Student: This site on adenylate kinase from green plants mixes charged side chains, nonpolar patches and a glycine-rich stretch of backbone. How does a 68-residue minibinder suit all three when burying a polar group costs it its water? Here are the sequences.

Target: MTWQVVASAKAEPLKVMISGAPASGKGTQCELITKKYDLVHIAAGDLLRAEVVAATENGKRAKEYMEKGQLVPDEIVVMMVKERLFQPDSQEKGWLLDGYPRSSSQAAALEDFGIHPDLFILLEVKLRLRTHHENVDAVLSVYKDITVKAC

Starting binder: GEDELIDEFVALMERFRRDVGLYDELRDLAKRMAAESDDLFLRMYEAAEGEPARYELFTMIDRVYEAR

In silico complex, binder last:
Amino acid sequence: MTWQVVASAKAEPLKVMISGAPASGKGTQCELITKKYDLVHIAAGDLLRAEVVAATENGKRAKEYMEKGQLVPDEIVVMMVKERLFQPDSQEKGWLLDGYPRSSSQAAALEDFGIHPDLFILLEVKLRLRTHHENVDAVLSVYKDITVKAC
Amino acid sequence: GEDELIDEFVALMERFRRDVGLYDELRDLAKRMAAESDDLFLRMYEAAEGEPARYELFTMIDRVYEAR
Repeated sequence: MTWQVVASAKAEPLKVMISGAPASGKGTQCELITKKYDLVHIAAGDLLRAEVVAATENGKRAKEYMEKGQLVPDEIVVMMVKERLFQPDSQEKGWLLDGYPRSSSQAAALEDFGIHPDLFILLEVKLRLRTHHENVDAVLSVYKDITVKAC
Repeated sequence: GEDELIDEFVALMERFRRDVGLYDELRDLAKRMAAESDDLFLRMYEAAEGEPARYELFTMIDRVYEAR
């Protein structure tokens, strides 16, 4: 790998966000990255499902919206993400956040909690989805200085 | 045809809102649809955008596509 974190004896754990269009191979890249750098892989979809199935406080709140056919409010999802990232495993090993944020307002919410990635990885593909590109552009405006684009 | 598969997927997503036990059934249908064509895969993804469980659905749809 031509890009590797230059390690010191006490380097801080790596914190990565990854975004990719549908069919970008994001899942494969997440497996490779988390294995190489020993990161905790946090997929937003897995987290939401686990919280709902386990009937956690945030999971119960999310379930109420789901049953009403309503989008789960950003503040519930950002709290799930925040709490998961602050767990000892994530704090000690570092993390890869996959599938969140999906908008600039969600990115801003993470920033307000002091959650900052070291690296934002964008996987680009030839398949075109207008909604995905618009959302990615908004998120990139928050993280452009730390973004690495890859195919 | 493909329109009937999308209609079936949308109907199953609506039921999933109130019955989290339908996850495996929904994933199995998504797997069939992703194997049929890239167009069906993309249409599932677009249909999931407005769903309450969209994060779960995006993760599911991506994974069934990559596994094919």

Tutor: Take the swaps to the binder step by step, each against the best design so far. Every structure and outcome we discuss is computed, not measured.

Student: First is F41K+Y55E. In the binder's third helix, F41 rests on the target's P22 and A23. In its fourth, Y55 contacts the target's A44, L48, V77, Y100 and R102 and hydrogen-bonds to Q106. Would this variant beat the start?

Tutor: Probably not; it is predicted to fall far short, with no dependable placement on the target. Putting charges where rings cover nonpolar surface is plausibly costly, though either swap could be responsible.

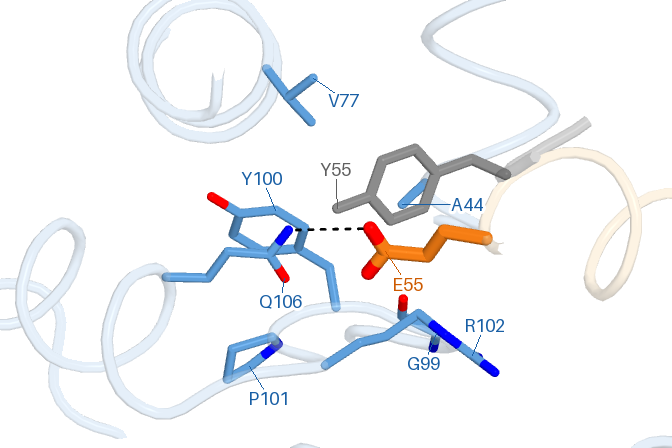
Y55E near the target's A44, V77, Y100, R102 and Q106, with the old side chain gray, the new one orange and target residues blue. These views use one predicted model apiece and draw its polar contacts as dashes; a bond that most other predictions lack is treated as absent in the text.

Student: In V20P+T59M, the loop residue V20 grazes the target's R49 and V52, and T59, in the fourth helix, hydrogen-bonds to the target's G45 backbone. How would it fare?

Tutor: Likely far worse, and the predicted arrangement is uncertain. Methionine lacks threonine's hydroxyl, and proline may distort the loop; I can't separate those effects.

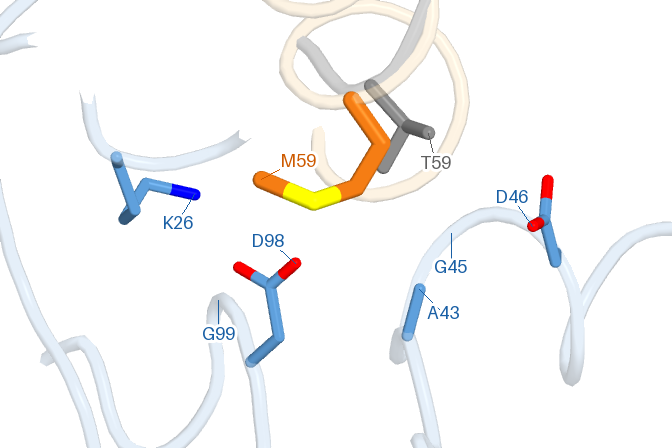
T59M near the target's K26, G45 and D46.

Student: R54S+E56Q alters the fourth helix. R54 leans on the target's L71, while E56 contacts the target's L48 and forms a salt bridge with R49. Does the fit improve?

Tutor: No, predicted binding worsens, and no clear binding mode emerges. Serine may be too short to reach L71, and glutamine stays polar while giving up the charge. Either could matter.

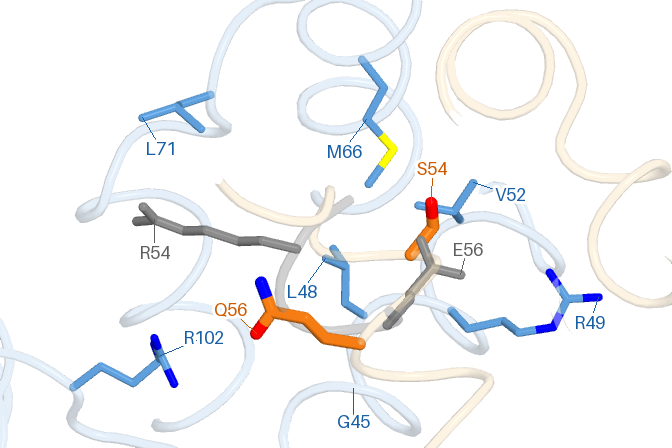
R54S+E56Q laid onto the earlier design's pose, near the target's L48, R49 and L71.

Student: E66, late in the fourth helix, touches the target's G25 and hydrogen-bonds to the backbone of K26, G27 and T28, and to T28's side chain. Is binding lost with E66Y?

Tutor: Yes, predicted binding declines sharply, leaving no reliable pose. This glycine-rich stretch normally cradles nucleotide phosphates. A carboxylate probably imitates them by accepting backbone hydrogen bonds, which a bulky, neutral ring does poorly.

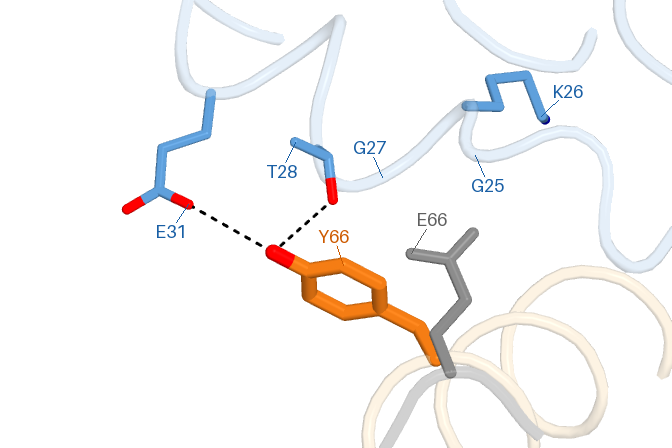
E66Y beside the target's G25, K26, G27 and T28.

Student: Y23, in the second helix, lies against the target's R49, and D62, in the fourth, just brushes the target's P22, A23 and K26. What is expected of Y23G+D62L?

Tutor: Probably much diminished binding, with the placement unresolved. Glycine removes the ring and can destabilize a helix, while leucine removes a negative charge near a lysine. Their shares are unknown.

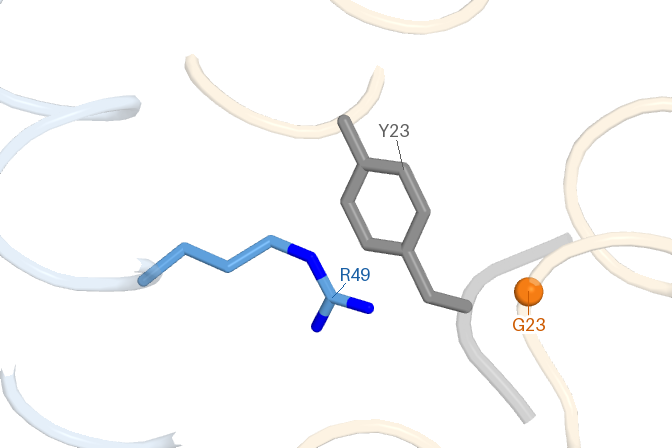
Y23G laid onto the earlier design's pose, near the target's R49.

Student: Back to V20 and its faint contact with the target's R49 and V52. What happens with V20Y?

Tutor: Predicted binding is roughly unchanged, so we keep the start. The tyrosine settles against the target's R49, V52 and M66, but the binder's E56 loses its salt bridge. Gain and loss may cancel.

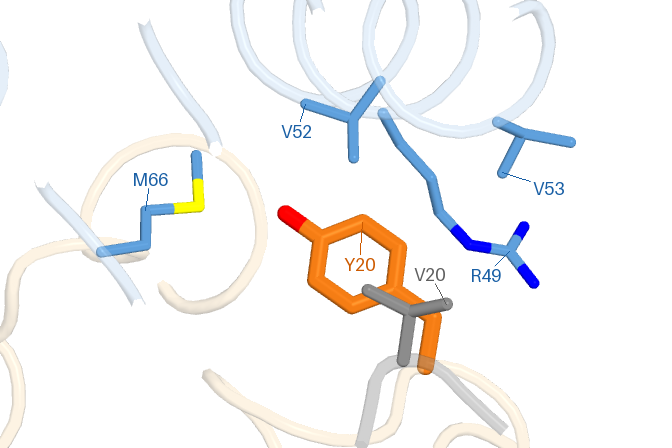
V20Y near the target's R49, V52, V53 and M66.

Student: F58, in the fourth helix, lies against the target's R102. If F58W were built, would it beat the best design so far?

Tutor: Probably not; they are predicted to be even, and we leave it out. Tryptophan keeps that contact, as suits a ring beside arginine. The binder's Y45 gains a hydrogen bond to R102, while its E49 loses a salt bridge there and its E56 leaves the target's L48. It looks like an even exchange.

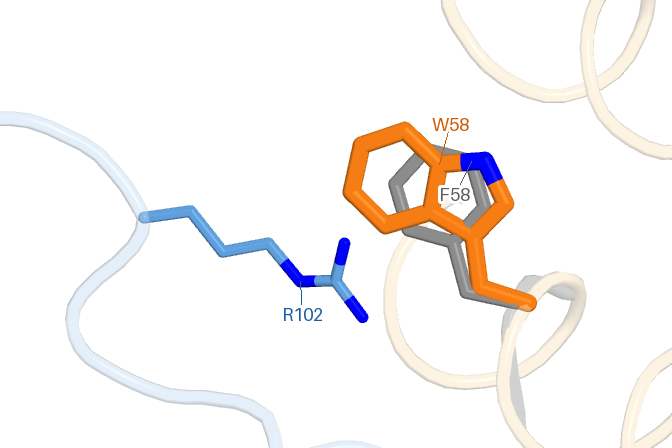
F58W beside the target's R102.

Student: Were the binder to carry E56F, replacing the glutamate against the target's L48 and R49, how would it fare?

Tutor: Likely worse, with no trustworthy modelled pose. The salt bridge is impossible, and a broad, rigid ring may not fit the space well enough to compensate.

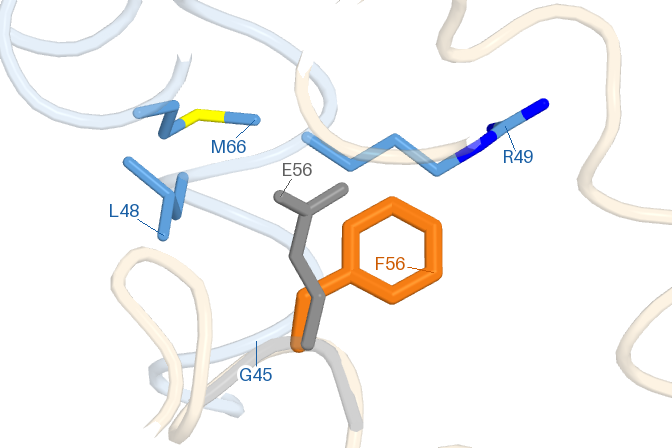
E56F near the target's G45, L48, R49 and M66.

Student: R63, in the fourth helix, forms a salt bridge with the target's D46. Does R63N improve complementarity?

Tutor: No, predicted binding worsens greatly, and the binder finds no definite position. Asparagine is shorter and neutral, so I infer that reaching D46 with a positive charge matters.

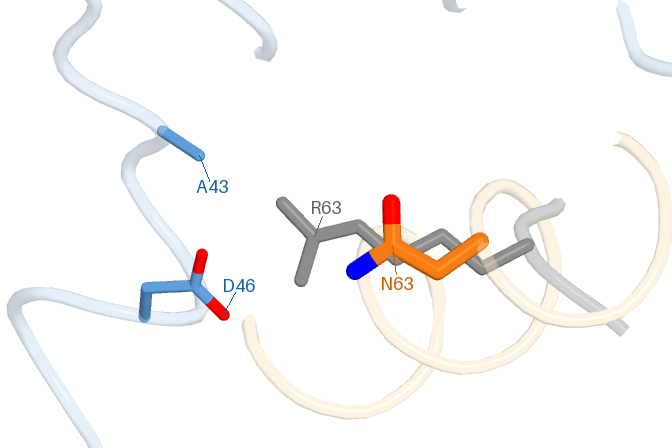
R63N near the target's A43 and D46.

Student: E49, in the third helix, has that salt bridge with the target's R102 and also touches T131. Is binding lost with E49N?

Tutor: Yes, it is expected to decline, and the complex becomes uncertain. Asparagine may offer too little reach or charge. Yet F58W loses the same bridge without a net penalty, so it may be replaceable when another partner engages R102.

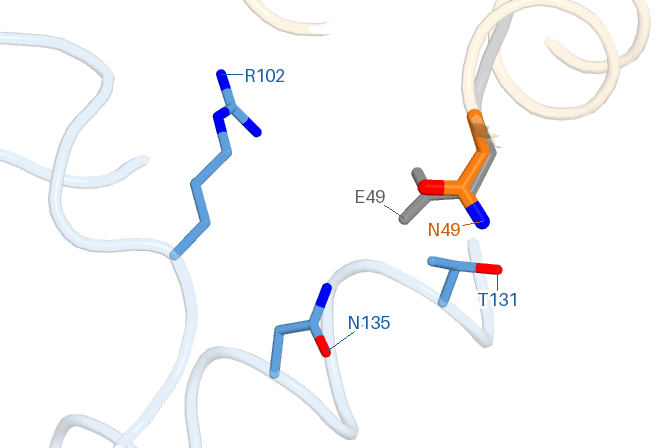
E49N near the target's R102, T131 and N135.

Student: R17, in the first helix, rests on the target's G69. What is the expected outcome of R17Y?

Tutor: Probably diminished binding, without a convincing pose. Arginine's long, flexible chain may suit this spot better than a ring, but that light contact explains little.

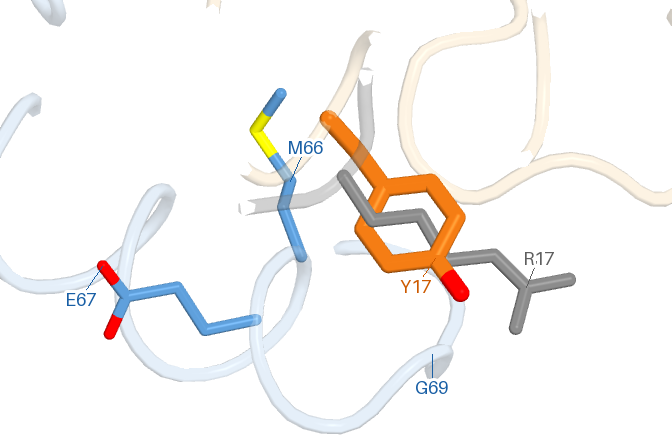
R17Y near the target's M66, E67 and G69.

Student: What if we go with E49W, putting a large ring where the glutamate meets the target's R102 and T131?

Tutor: Predicted binding gets weaker, again with an ill-defined placement. A smaller neutral residue and a larger one both fall short, which suggests that glutamate's charge helps here.

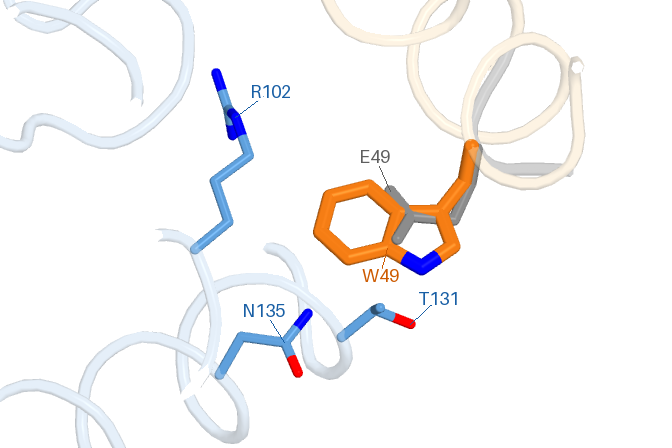
E49W near the target's R102, T131 and N135.

Student: P52, in the loop before the fourth helix, nestles against the target's M66, G69 and Q70. The binder's Y65, late in that helix, touches the target's A23. Would P52Y+Y65L come out ahead?

Tutor: Probably not; it is predicted to fall far behind, with no secure pose. Losing proline may loosen the loop, and leucine may cover A23 poorly. This pair alone can't tell us which.

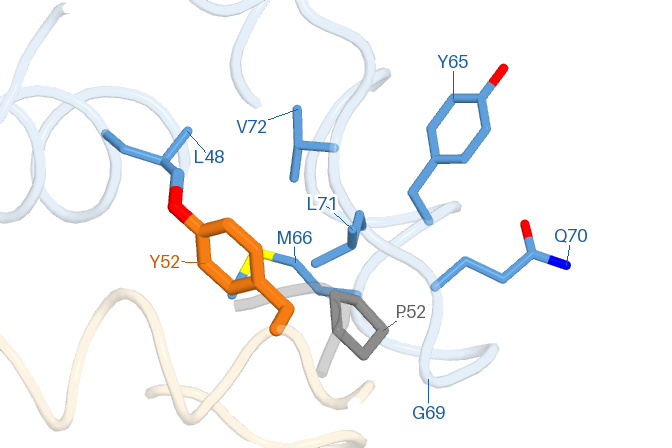
P52Y near the target's M66, G69, Q70 and L71.

Student: R17V+E51I changes the arginine on the target's G69 and a loop glutamate that skims the target's L71. How would that fare?

Tutor: Likely worse. In the model, the valine contacts the target's M66 instead, and the isoleucine still only skims L71. The binder's R18 leaves the target's E67, its E56 leaves L48, and its E66 loses the hydrogen bond to G27. The binder may be shifting slightly, though neither swap is isolated.

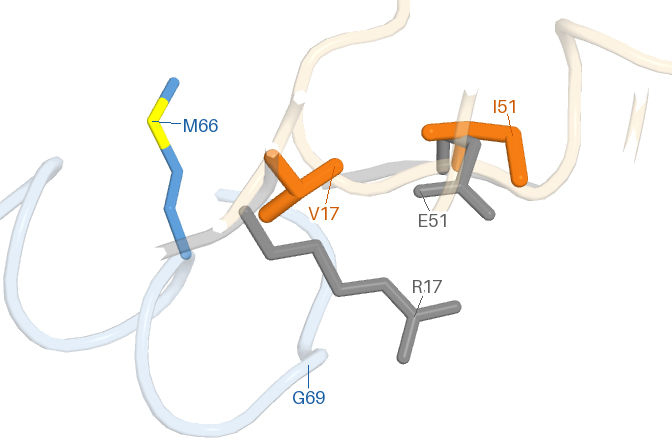
R17V+E51I, with the target's M66 and G69.

Student: E56 still contacts the target's L48 and pairs with R49. Does E56I improve the fit?

Tutor: Yes, predicted binding improves greatly, making this the best design so far. Isoleucine fits against the target's G45, L48 and R49. The binder's P52 gains a backbone-to-backbone hydrogen bond with the target's V72, its A53 meets M66 and its V20 presses on V52, although its E49 leaves T131 and its Y55 leaves L48.

Student: Why, when the salt bridge is gone?

Tutor: Leucine and the stem of arginine offer nonpolar surface. A compact, branched side chain probably fills that space and lets the neighboring loop settle. Phenylalanine's result suggests shape matters too, and glutamine, tried only alongside R54S, remains polar.

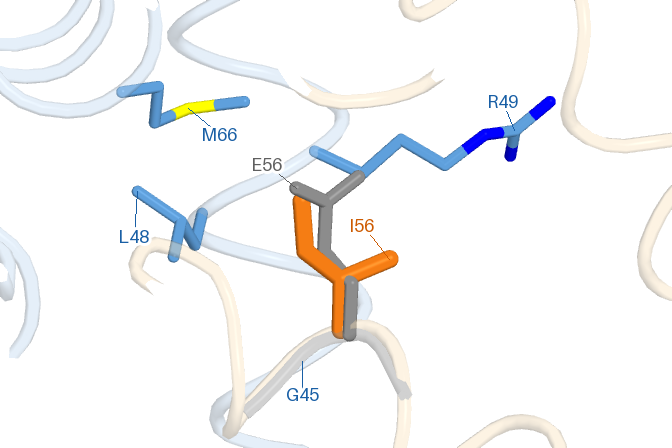
E56I beside the target's G45, L48, R49 and M66.

Student: With E56I carried forward, consider Y65L alone, at the binder tyrosine touching the target's A23. Is binding lost?

Tutor: Yes, predicted binding drops steeply, and the pose is no longer dependable. The modest contact doesn't explain so large a loss; perhaps the ring also supports the binder's fold. This swap could account for the earlier P52Y+Y65L result, leaving P52Y's effect unknown.

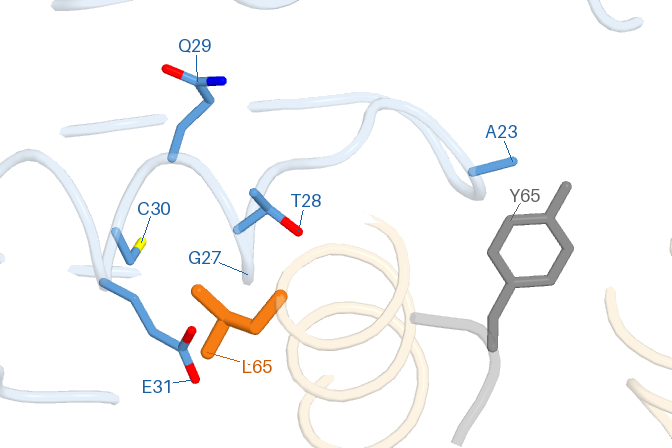
Y65L laid onto the earlier design's pose, near the target's A23, G27 and T28.

Student: P52 now contacts the target's M66, G69 and Q70 and bonds to V72's backbone. E66 hydrogen-bonds to the target's G25 and K26 backbone and to T28, and touches G27. What is expected of P52L+E66S?

Tutor: Probably much diminished binding. Leucine retains only the G69 contact, and serine only touches G27 and bonds to its backbone. The binder's E49 regains the target's T131 and its Y55 regains L48, but its R54 comes close to the like-charged R102. Both altered positions seem to lose their grip, so I can't blame just one.

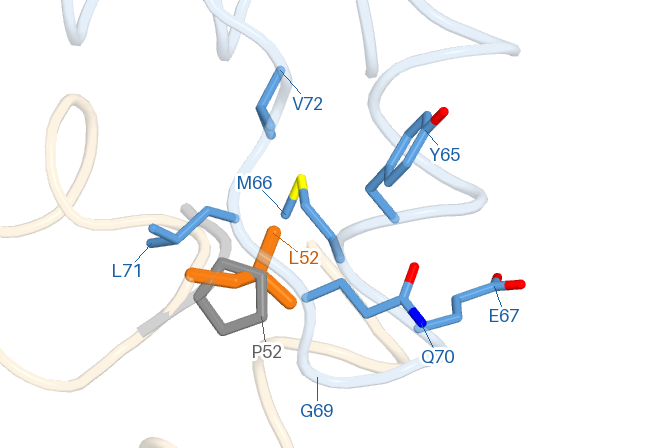
P52L near the target's M66, G69, Q70 and V72.

Student: V20 now rests on the target's V52, while I61, in the fourth helix, has no consistent target contact. What happens with V20I+I61L?

Tutor: Predicted binding improves, and both swaps are kept. I20 reaches the target's R49, V52 and V53, and the binder's T59 now also sits against G45. L61 still makes no regular contact. A little more nonpolar bulk at position 20 plausibly helps, though tyrosine there only broke even earlier, and L61 could contribute from within the binder.

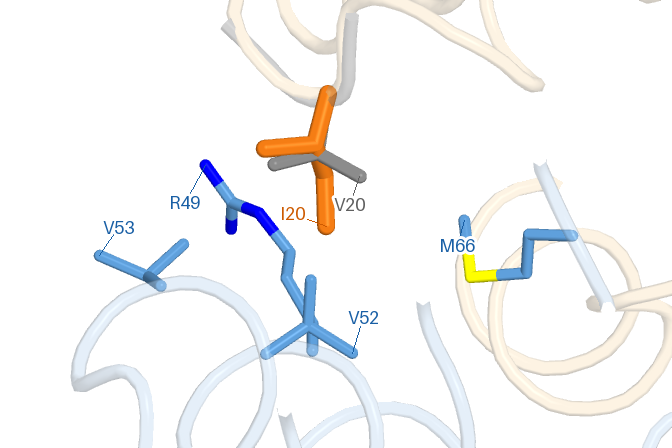
V20I near the target's R49, V52, V53 and M66.

Student: So which design is best overall?

Tutor: The one carrying V20I+E56I+I61L. It is predicted to bind far better than the start, with a confidently modelled interface.

Final binder: GEDELIDEFVALMERFRRDIGLYDELRDLAKRMAAESDDLFLRMYEAAEGEPARYILFTMLDRVYEAR

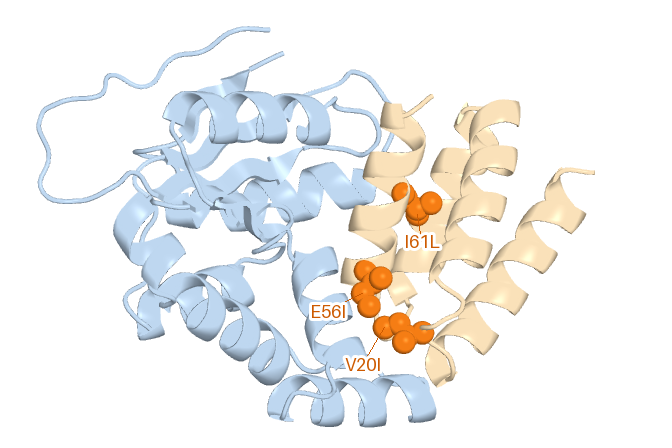
The final complex, with the target pale blue, the binder pale orange and side chains that differ from the start as orange spheres.

Student: What does this target want from a binder?

Tutor: The predictions favor a fourth helix that combines fitted nonpolar side chains with well-placed charges. The clearest gain is isoleucine at binder position 56, against the target's G45, L48 and R49. Single swaps also support glutamate at 66 for the glycine-rich backbone, arginine at 63 for the target's D46, and tyrosine at 65. They favor keeping the binder's R17 and E49, although E49 has no steady contact in the final model. Position 58 accepts phenylalanine or tryptophan beside the target's R102.

Evidence from paired swaps is less certain, but it favors the binder's rings at 23, 41 and 55, proline at 52, arginine at 54, threonine at 59, isoleucine at 20, and aspartate at 62, which finally pairs with the target's K26. The predictions argue against putting charges on the nonpolar patches, neutralizing positions 49, 63 or 66, and forcing a large ring into 17 or 56.